The starting design was a 119-residue nanobody (VHH) modelled against a helix-turn-helix transcriptional regulator from Alphaproteobacteria, where it sat on a mostly helical surface.

Target sequence: MDEHAREERARAARMLFAANLRRLRRDRGLTQEGLSLESGLRQSYLSEIEAGKRNVSIDNIGVLAHALGVTIGRLFD

Starting design: QVKLQESGGGLVQPGGSLRLSCASSVPLFRYNAMGWYRQAPGKQRELVAGITRAGASFYADSVKGRFTISRDDAKNTVFLQMNSLTTEDTAVYYCNAFRLSGSGANDYWGQGTQVTVSS

Folding the sequences together gives this model.
């Protein structure tokens, strides 16, 4: 797999996660600021995640799932 | 064997609209996401739009507000509605499906459909 293909696969994964995160957050009536309060993660970080610009650590995926009251799997549906 | 087949490409004037379809040989819920990529002459293939299994859609900045991705699970088909087309949208458009499984990550690609925006 060449470097471009690897980068595009990573970008697709970030965009998939970002879209599901935004949907789950909005379904619970939370703003990014509200999710920041619930998760303890900075609002600027959440904004970058939802823009697909952040490589999100496994630890932070777990924190987000907990704050949203969903399983980790729901973030990858 | 997964097969993706695009249709709906063609020649259209600037400001016009086209609707692309992508038929999947398997039910769409088997993929984590489906989407559209495009490749213009001399450029690398780029993500245009995607839709997750849960129904969340996402778009490249260059098409946001003009393009809409949707899916029809009963027909195993994903659509891309393209409005307000410009010459910058001229490209071969590829349907893509992405699946994460225990055997790894898999990308499936269609053959592509040409979209040409020209006066």
């Amino acid at each position: 797999m060449d470097e471009h293909a690897r980068e595009e696969r990573a970008r697709a994964a970030r965009m998939l996660f970002a879209a599901n995160l935004r949907r789950l957050r909005r379904d619970r009536g939370l703003t990014q600021e509200g999710l920041s309060l619930e998760s303890g993660l900075r609002q600027s970080y959440l904004s970058e995640i939802e823009a697909g610009k952040r490589n999100v650590s496994i630890d932070n995926i777990g924190v987000l799932a907990h704050a949203l009251g969903v399983t980790i799997g729901r973030l990858f549906d | 064997q997964v097969k993706l087949q695009e249709s709906g490409g063609g020649l259209v004037q600037p400001g016009g609209s086209l609707r692309l379809s992508c038929a999947s040989s398997v039910p769409l819920f088997r993929y984590n996401a489906m989407g559209w990529y495009r490749q213009a002459p001399g450029k690398q293939r780029e993500l245009v739009a995607g839709i997750t299994r849960a129904g969340a859609s996402f778009y490249a900045d260059s098409v946001k507000g003009r393009f809409t991705i949707s899916r029809d699970d009963a027909k195993n088909t994903v659509f891309l509605q393209m409005n307000s087309l410009t010459t910058e949208d001229t490209a071969v458009y590829y349907c893509n499906a992405f699946r994460l499984s225990g055997s790894g990550a898999n990308d499936y690609w269609g053959q592509g459909t040409q979209v040409t925006v020209s006066s």

All structures here were computed, so every effect on binding should be read as a prediction rather than a measurement. Residues are numbered sequentially along each chain, not by an antibody scheme.

The binder's CDR2 supplied most of the interface. F58 lay against target M15, L16 and A19, and A56 against target A19 and R23. T52 touched target L16 and hydrogen-bonded to target N20, R53 formed a salt bridge with target D77, and the backbones of A54 and G55 hydrogen-bonded to target R23. Elsewhere, N32 in CDR1 hydrogen-bonded to the backbone of target F76, framework residues Q44 and R45 held target H4, and D107 in CDR3 paired with target R9.

## Variant 1: T52K+F58V

T52K+F58V, both in CDR2, scored below the starting design, which remained the current lead. The variant could not be placed reliably on the target. Lysine may have been too long to replace threonine beside target N20, and valine too small to cover target M15, L16 and A19, but their effects were not separated.

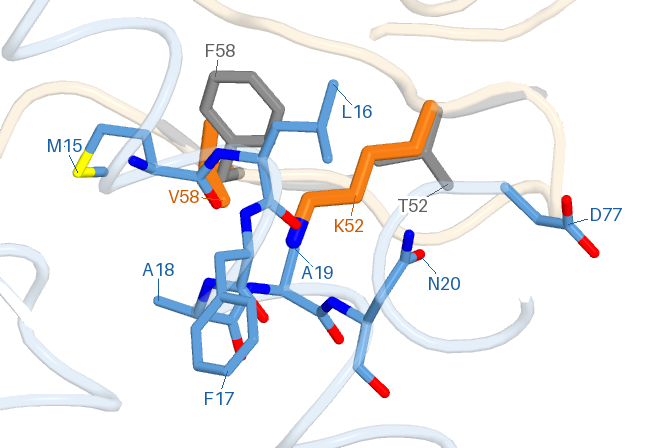
T52K+F58V laid onto the earlier design's pose near target M15, L16, A19 and N20, with old side chains in gray, new ones in orange and target residues in blue. The close-ups each come from a single predicted structure, whose polar contacts are dashed; the description keeps to bonds found in a majority of the models.

## Variant 2: F58E

F58E was predicted to be severely damaging and was dropped. No dependable binding pose emerged. Phenylalanine had covered the nonpolar patch of target M15, L16 and A19, where burying a charged glutamate would probably cost its hydration and return little.

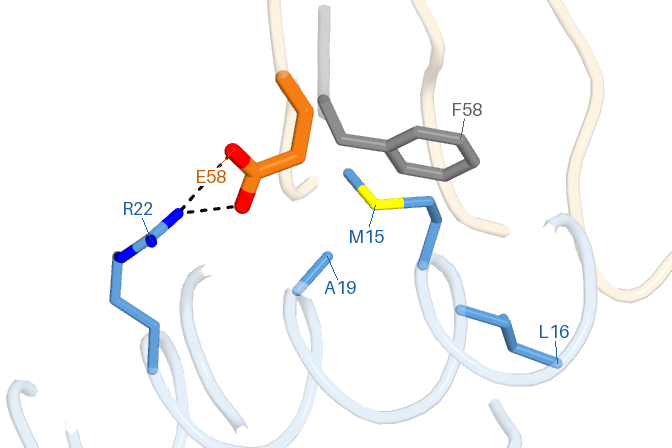
F58E with target M15, L16, A19 and R22.

## Variant 3: N32F+F98W

The predicted effect of N32F+F98W was positive, and this variant became the current lead. In CDR3, F98 had only grazed target R9, whereas W98 packed against target A12 and L16. Nearby, binder L100 gained contact with target L16 and F76. In CDR1, F32 gave up the asparagine's hydrogen bond to target F76 and found no lasting partner. Better coverage of the nonpolar helix face by the larger indole ring is a plausible explanation, although neither substitution was tested alone.

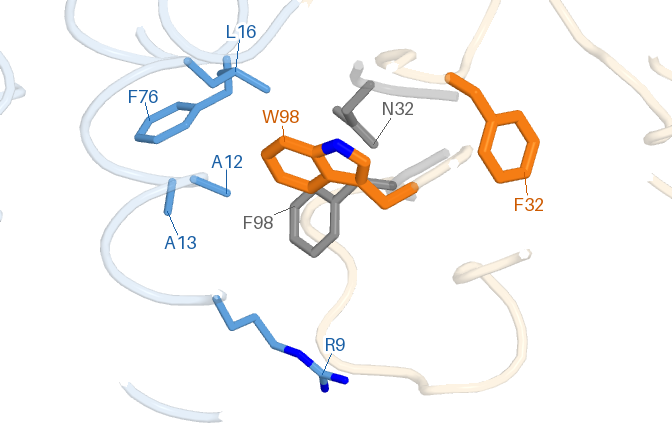
N32F+F98W with target R9, A12, A13, L16 and F76.

## Variant 4: W98L+L100I

The CDR3 pair W98L+L100I was predicted to diminish binding and was not kept. L98 hardly reached target L16 and no longer covered target A12. I100 picked up A12 and kept target A13 and L16, but lost target F76. Binder T52 also lost its hydrogen bond to target N20. Both new side chains were hydrophobic, which suggests that size and shape mattered too.

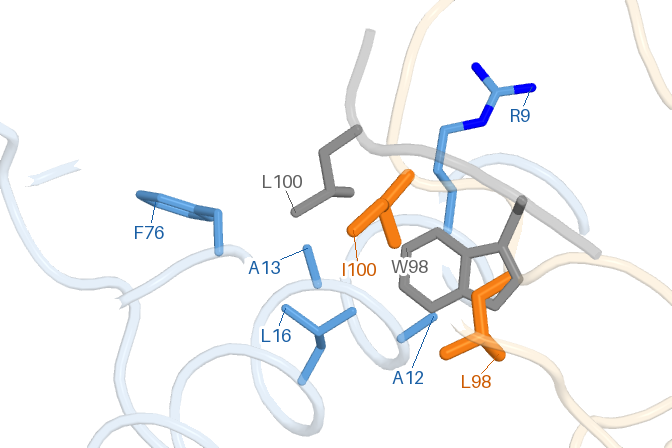
W98L+L100I beside target A12, A13, L16 and F76.

## Variant 5: R53H

R53H in CDR2 scored far below the current lead. Histidine still touched target D77, but without the salt bridge. Binder T52 lost its packing on target L16 and its hydrogen bond to target N20. Around target E8, a backbone hydrogen bond from binder L47 gave way to packing by Y37 and a salt bridge from R45. A rigid ring at position 53 may have unsettled the neighbouring loop, so the lost charge need not have been the cause.

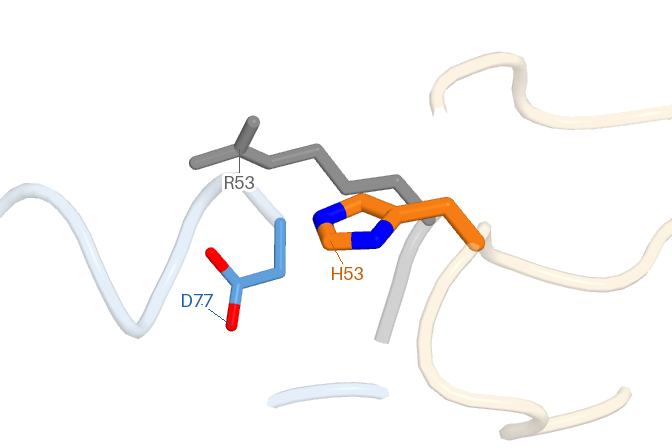
R53H beside target D77.

## Variant 6: A56G

A56G was predicted to be harmful, leaving the current lead in place. The alanine methyl group had rested against target A19 and R23, which glycine only brushed. Removing it probably left a small gap and may also have made CDR2 more flexible.

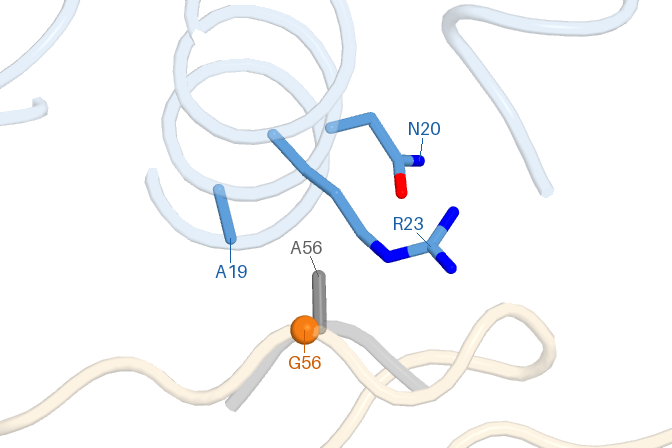
A56G with target A19, N20 and R23.

## Variant 7: F58W+L100F

For F58W+L100F, the predicted effect was negative, and neither substitution was retained. The larger side chains met the same partners as before: target M15, L16 and A19 for W58, and target A13, L16 and F76 for F100. Binder W98 additionally reached target A13, and the framework contacts at target E8 switched as in variant 5. These contacts do not explain the decline.

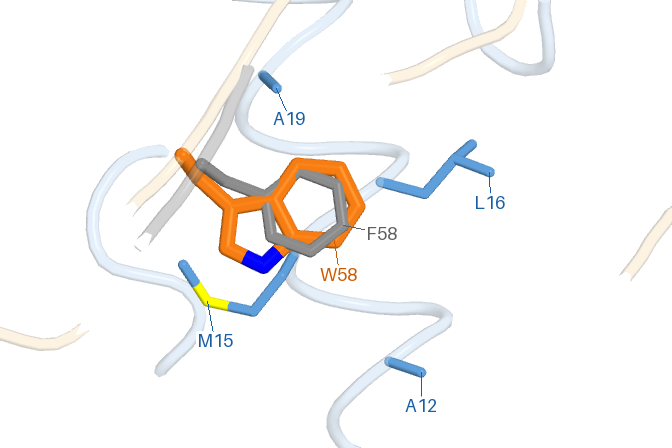
F58W with target A12, M15, L16 and A19.

## Variant 8: A54Y+L100W

A54Y+L100W was predicted to diminish binding sharply and was discarded. In the current lead, A54 only skirted target N20, R23 and D77. Y54 packed against target R74 and D77, and its backbone hydrogen-bonded to target R23. W100 kept the leucine's partners, target A13, L16 and F76. The contacts offer no clear reason for the loss, though one or both bulky rings may have been hard to accommodate.

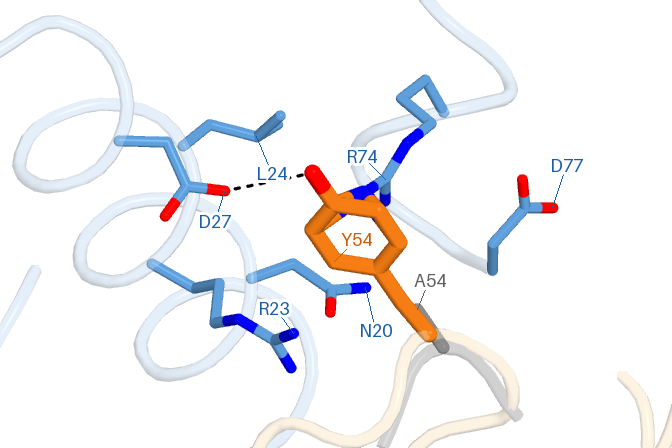
A54Y among target N20, R23, R74 and D77.

## Variant 9: R53K+A56G

R53K+A56G scored below the current lead. Lysine kept the positive charge and touched target D77 but formed no salt bridge, while G56 retained only a faint contact with target A19. Binder T52 came away from target N20, and binder F58 from target A19. Since A56G alone had already been predicted to be harmful, the lysine's share is uncertain.

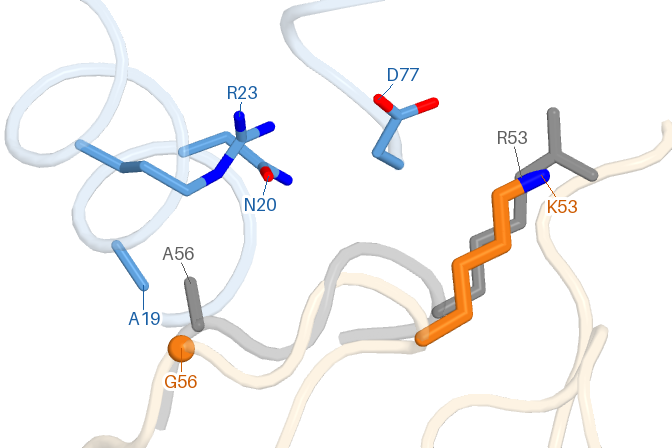
R53K+A56G with target A19, N20, R23 and D77.

## Variant 10: T52I+A56S

The predicted effect of T52I+A56S was strongly negative, so the current lead stood. The variant's placement was too uncertain to assign contacts. Isoleucine lacks the hydroxyl that suited T52 to target N20, and serine would bring a polar group to where A56 met target A19. Either could have contributed.

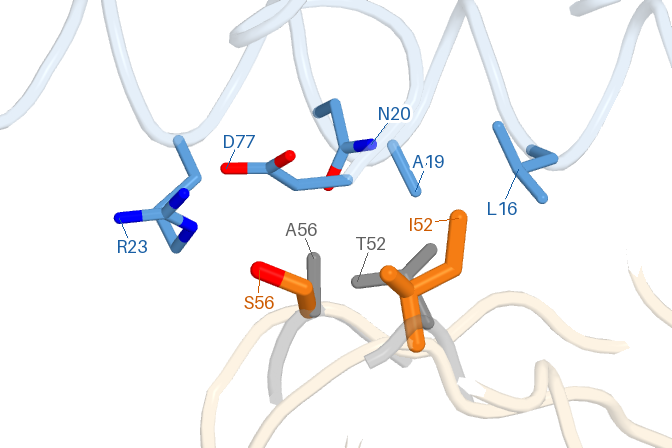
T52I+A56S laid onto the earlier design's pose, near target L16, A19, N20 and R23.

## Variant 11: R53Y

R53Y was predicted to be very harmful and was not adopted. Modelling gave no trustworthy arrangement of the complex. Tyrosine cannot reproduce the arginine's salt bridge to target D77, but taken with R53H, the result may instead reflect a poor fit for aromatic rings at this point in the loop.

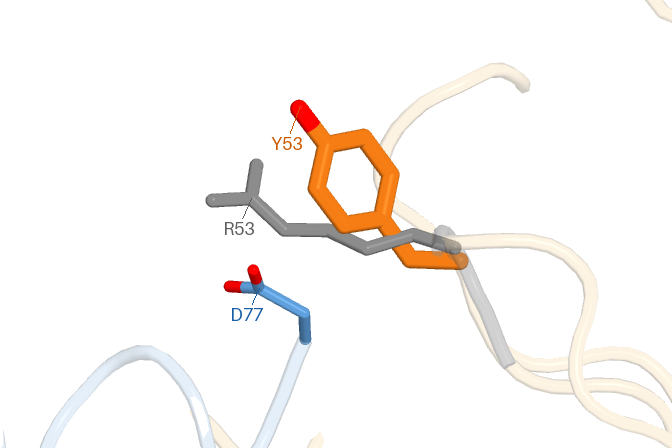
R53Y with target D77.

## Variant 12: T52S+S57G

T52S+S57G was predicted to be tolerated, scoring about level with the current lead without replacing it. S52 preserved the contact with target L16 and the hydrogen bond to target N20, while binder A56 took up packing against N20. S57 had only skimmed target A19 and R22, and G57 stayed marginally in touch with A19. This fits the idea that a small hydroxyl-bearing side chain suited position 52.

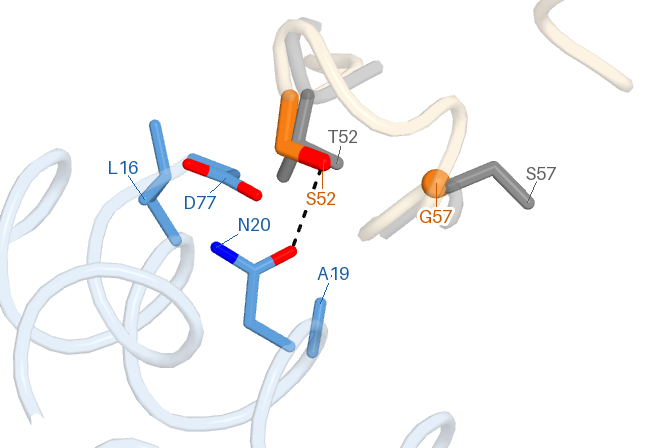
T52S+S57G near target L16, A19 and N20.

## Variant 13: A56S+D107K

A56S+D107K scored far below the current lead. S56 kept contact with target A19 but lost target R23. In CDR3, K107 made no stable contact where aspartate had formed a salt bridge with target R9. Binder T52 and L100 both lost their packing on target L16, and the hydrogen bond to target N20 disappeared. Repulsion between lysine and R9 is one possible cause, and a poorly suited serine at position 56 is another.

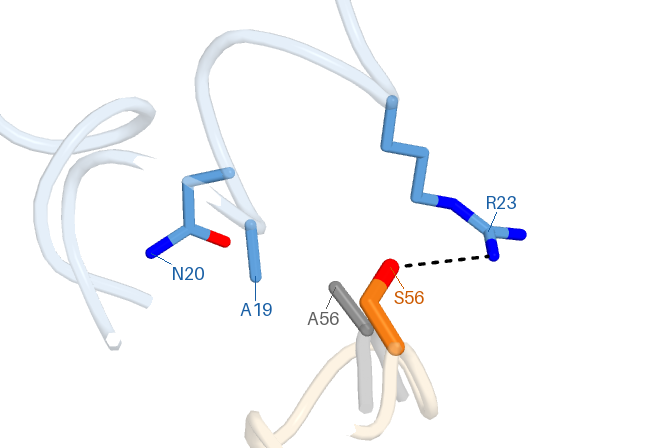
A56S with target A19, N20 and R23.

## Variant 14: R53S

R53S was predicted to be harmless, though with no clear gain it was not carried forward. Serine scarcely reached target D77, and the salt bridge was gone. Binder W98 gained target A13, and the framework contacts at target E8 switched as in variant 5. Unlike in that variant, binder T52 kept its hold on target L16 and N20. The salt bridge therefore appeared dispensable, making shape the likelier problem with histidine and tyrosine.

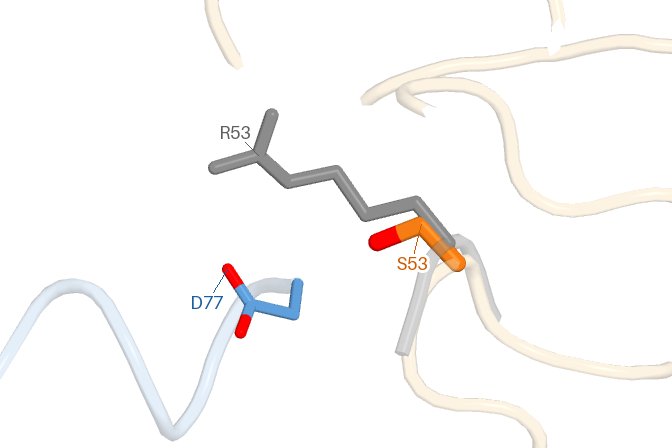
R53S beside target D77.

## Variant 15: A56I

For A56I, the predicted effect was strongly negative, and alanine stayed. No convincing pose was found. Isoleucine branches right next to the backbone and probably could not fit where the alanine had nestled against target A19 and R23.

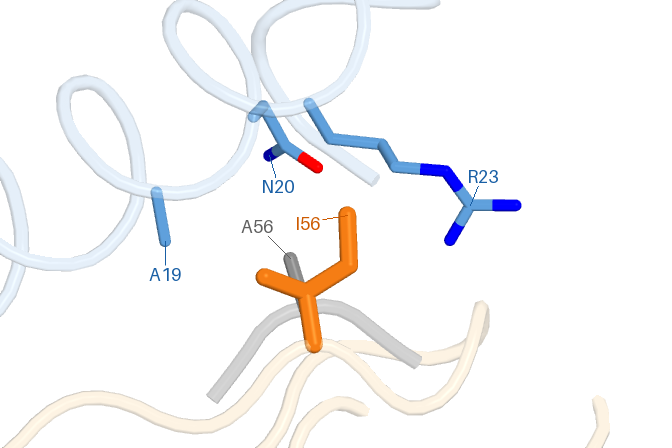
A56I with target A19, N20 and R23.

## Variant 16: A56L

A56L was predicted to be damaging and was set aside. Leucine kept target A19 and R23 and also reached target N20. However, binder T52 lost its packing and hydrogen bond with N20, and binder F58 lost target A19. The longer side chain seems to have made room for itself at its neighbours' expense.

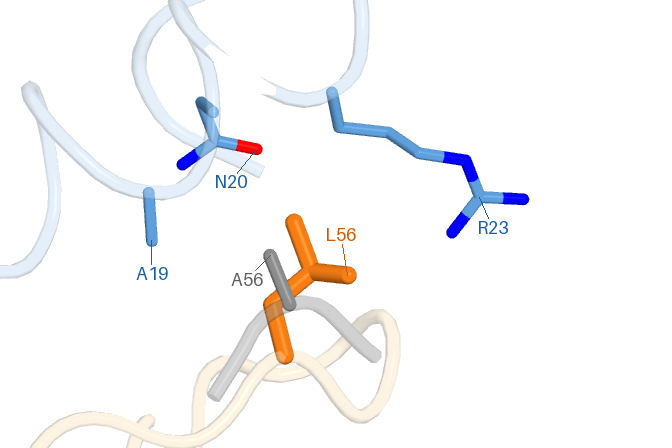
A56L beside target A19, N20 and R23.

## Variant 17: S57M

S57M in CDR2 scored above the current lead and took its place, joining N32F+F98W. Like serine, methionine made only glancing contact with target A19 and R22, so the contacts do not account for the gain. An effect on the binder's own conformation between A56 and F58 is possible.

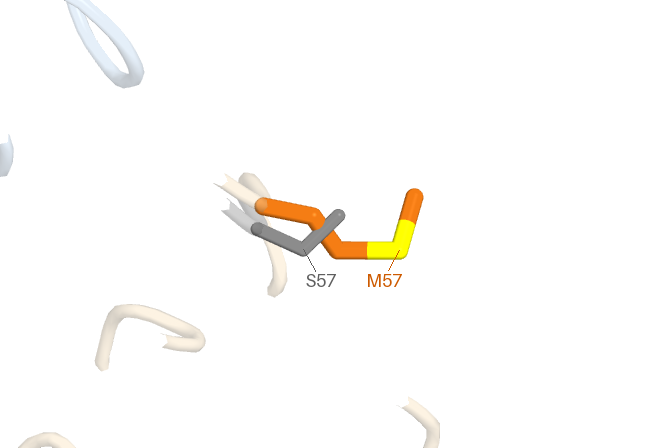
S57M, with no target residue close enough to be drawn.

## Variant 18: F58P

F58P was predicted to diminish binding greatly, and phenylalanine was retained. Proline still lay against target M15, L16 and A19. Binder A54 gained target D77 and binder A56 gained target N20, but binder R45 lost its backbone hydrogen bond to target H4, and binder L100 left target A13. Proline offers less nonpolar surface and restricts the backbone, which may have shifted how the whole nanobody sat.

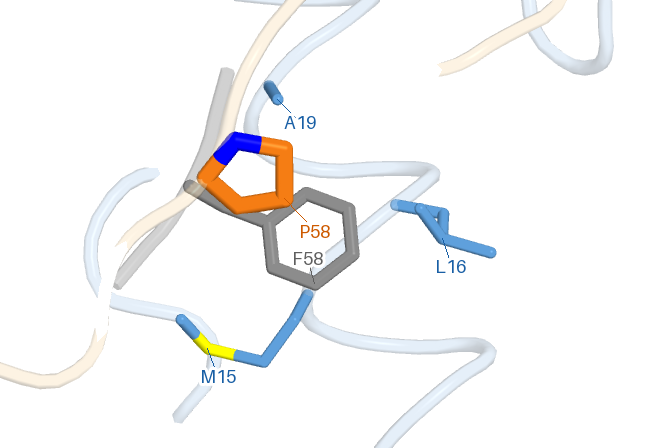
F58P with target M15, L16 and A19.

## Variant 19: A54Q+L100Y

A54Q+L100Y was predicted to be advantageous and became the current lead. Where alanine had made only light contact, Q54 packed against target D77 and hydrogen-bonded to the backbone of target R74. Its own backbone and that of G55 bonded to target R23. Y100 kept the leucine's packing on target A13, L16 and F76 and added a hydrogen bond to the A13 backbone. Binder D107 lost its salt bridge with target R9. The new hydrogen bonds plausibly outweighed that loss, although the gain cannot be assigned to either substitution alone.

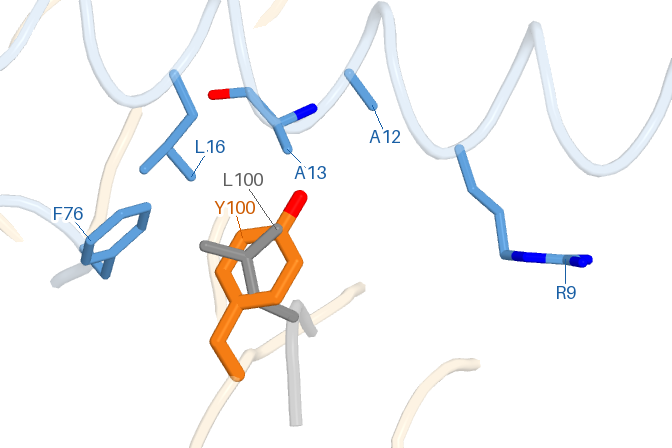
L100Y among target R9, A12, A13, L16 and F76.

## The final design

Variant 19 was the best overall. It carried N32F+A54Q+S57M+F98W+L100Y, scored far above the starting design and had a confidently predicted interface.

Final sequence: QVKLQESGGGLVQPGGSLRLSCASSVPLFRYFAMGWYRQAPGKQRELVAGITRQGAMFYADSVKGRFTISRDDAKNTVFLQMNSLTTEDTAVYYCNAWRYSGSGANDYWGQGTQVTVSS

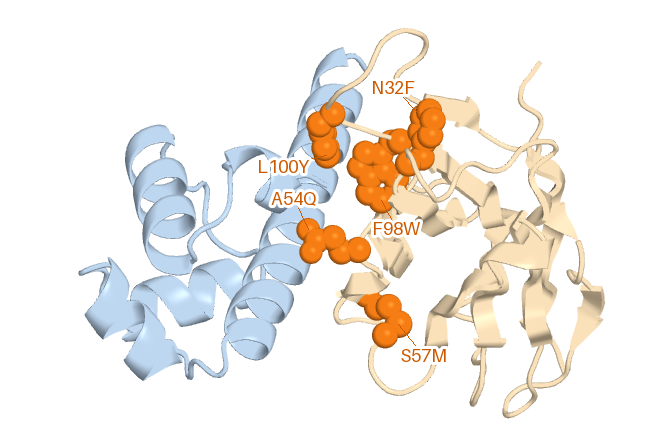
The whole final complex, with the target in pale blue, the binder in pale orange and the side chains that differ from the start as orange spheres.

## What this target wants from a binder

The predictions favored hydrophobic coverage of target A12, A13, M15, L16 and A19, edged with hydrogen bonds. Binder F58, W98 and Y100 supplied most of that coverage, while framework Y37, Q44 and R45 held target H4 and E8. In CDR2, the predictions favored a small hydroxyl-bearing residue at 52, facing target N20, and alanine at 56, where both smaller and larger side chains scored lower. Q54 and Y100, whose polar ends can reach the target's backbone, were favored as a pair. W98 was likewise supported only by paired substitutions, and M57 was favored for no evident structural reason.

The predictions argued against glutamate or proline at binder position 58, histidine or tyrosine at 53, and the bulky combinations F58W+L100F and A54Y+L100W. The salt bridges to target D77 and R9 appeared expendable, although reversing the charge at binder position 107 was part of a strongly disfavored pair. Added contact alone was a poor guide, and every variant seen to lose the hydrogen bond between binder position 52 and target N20 scored lower.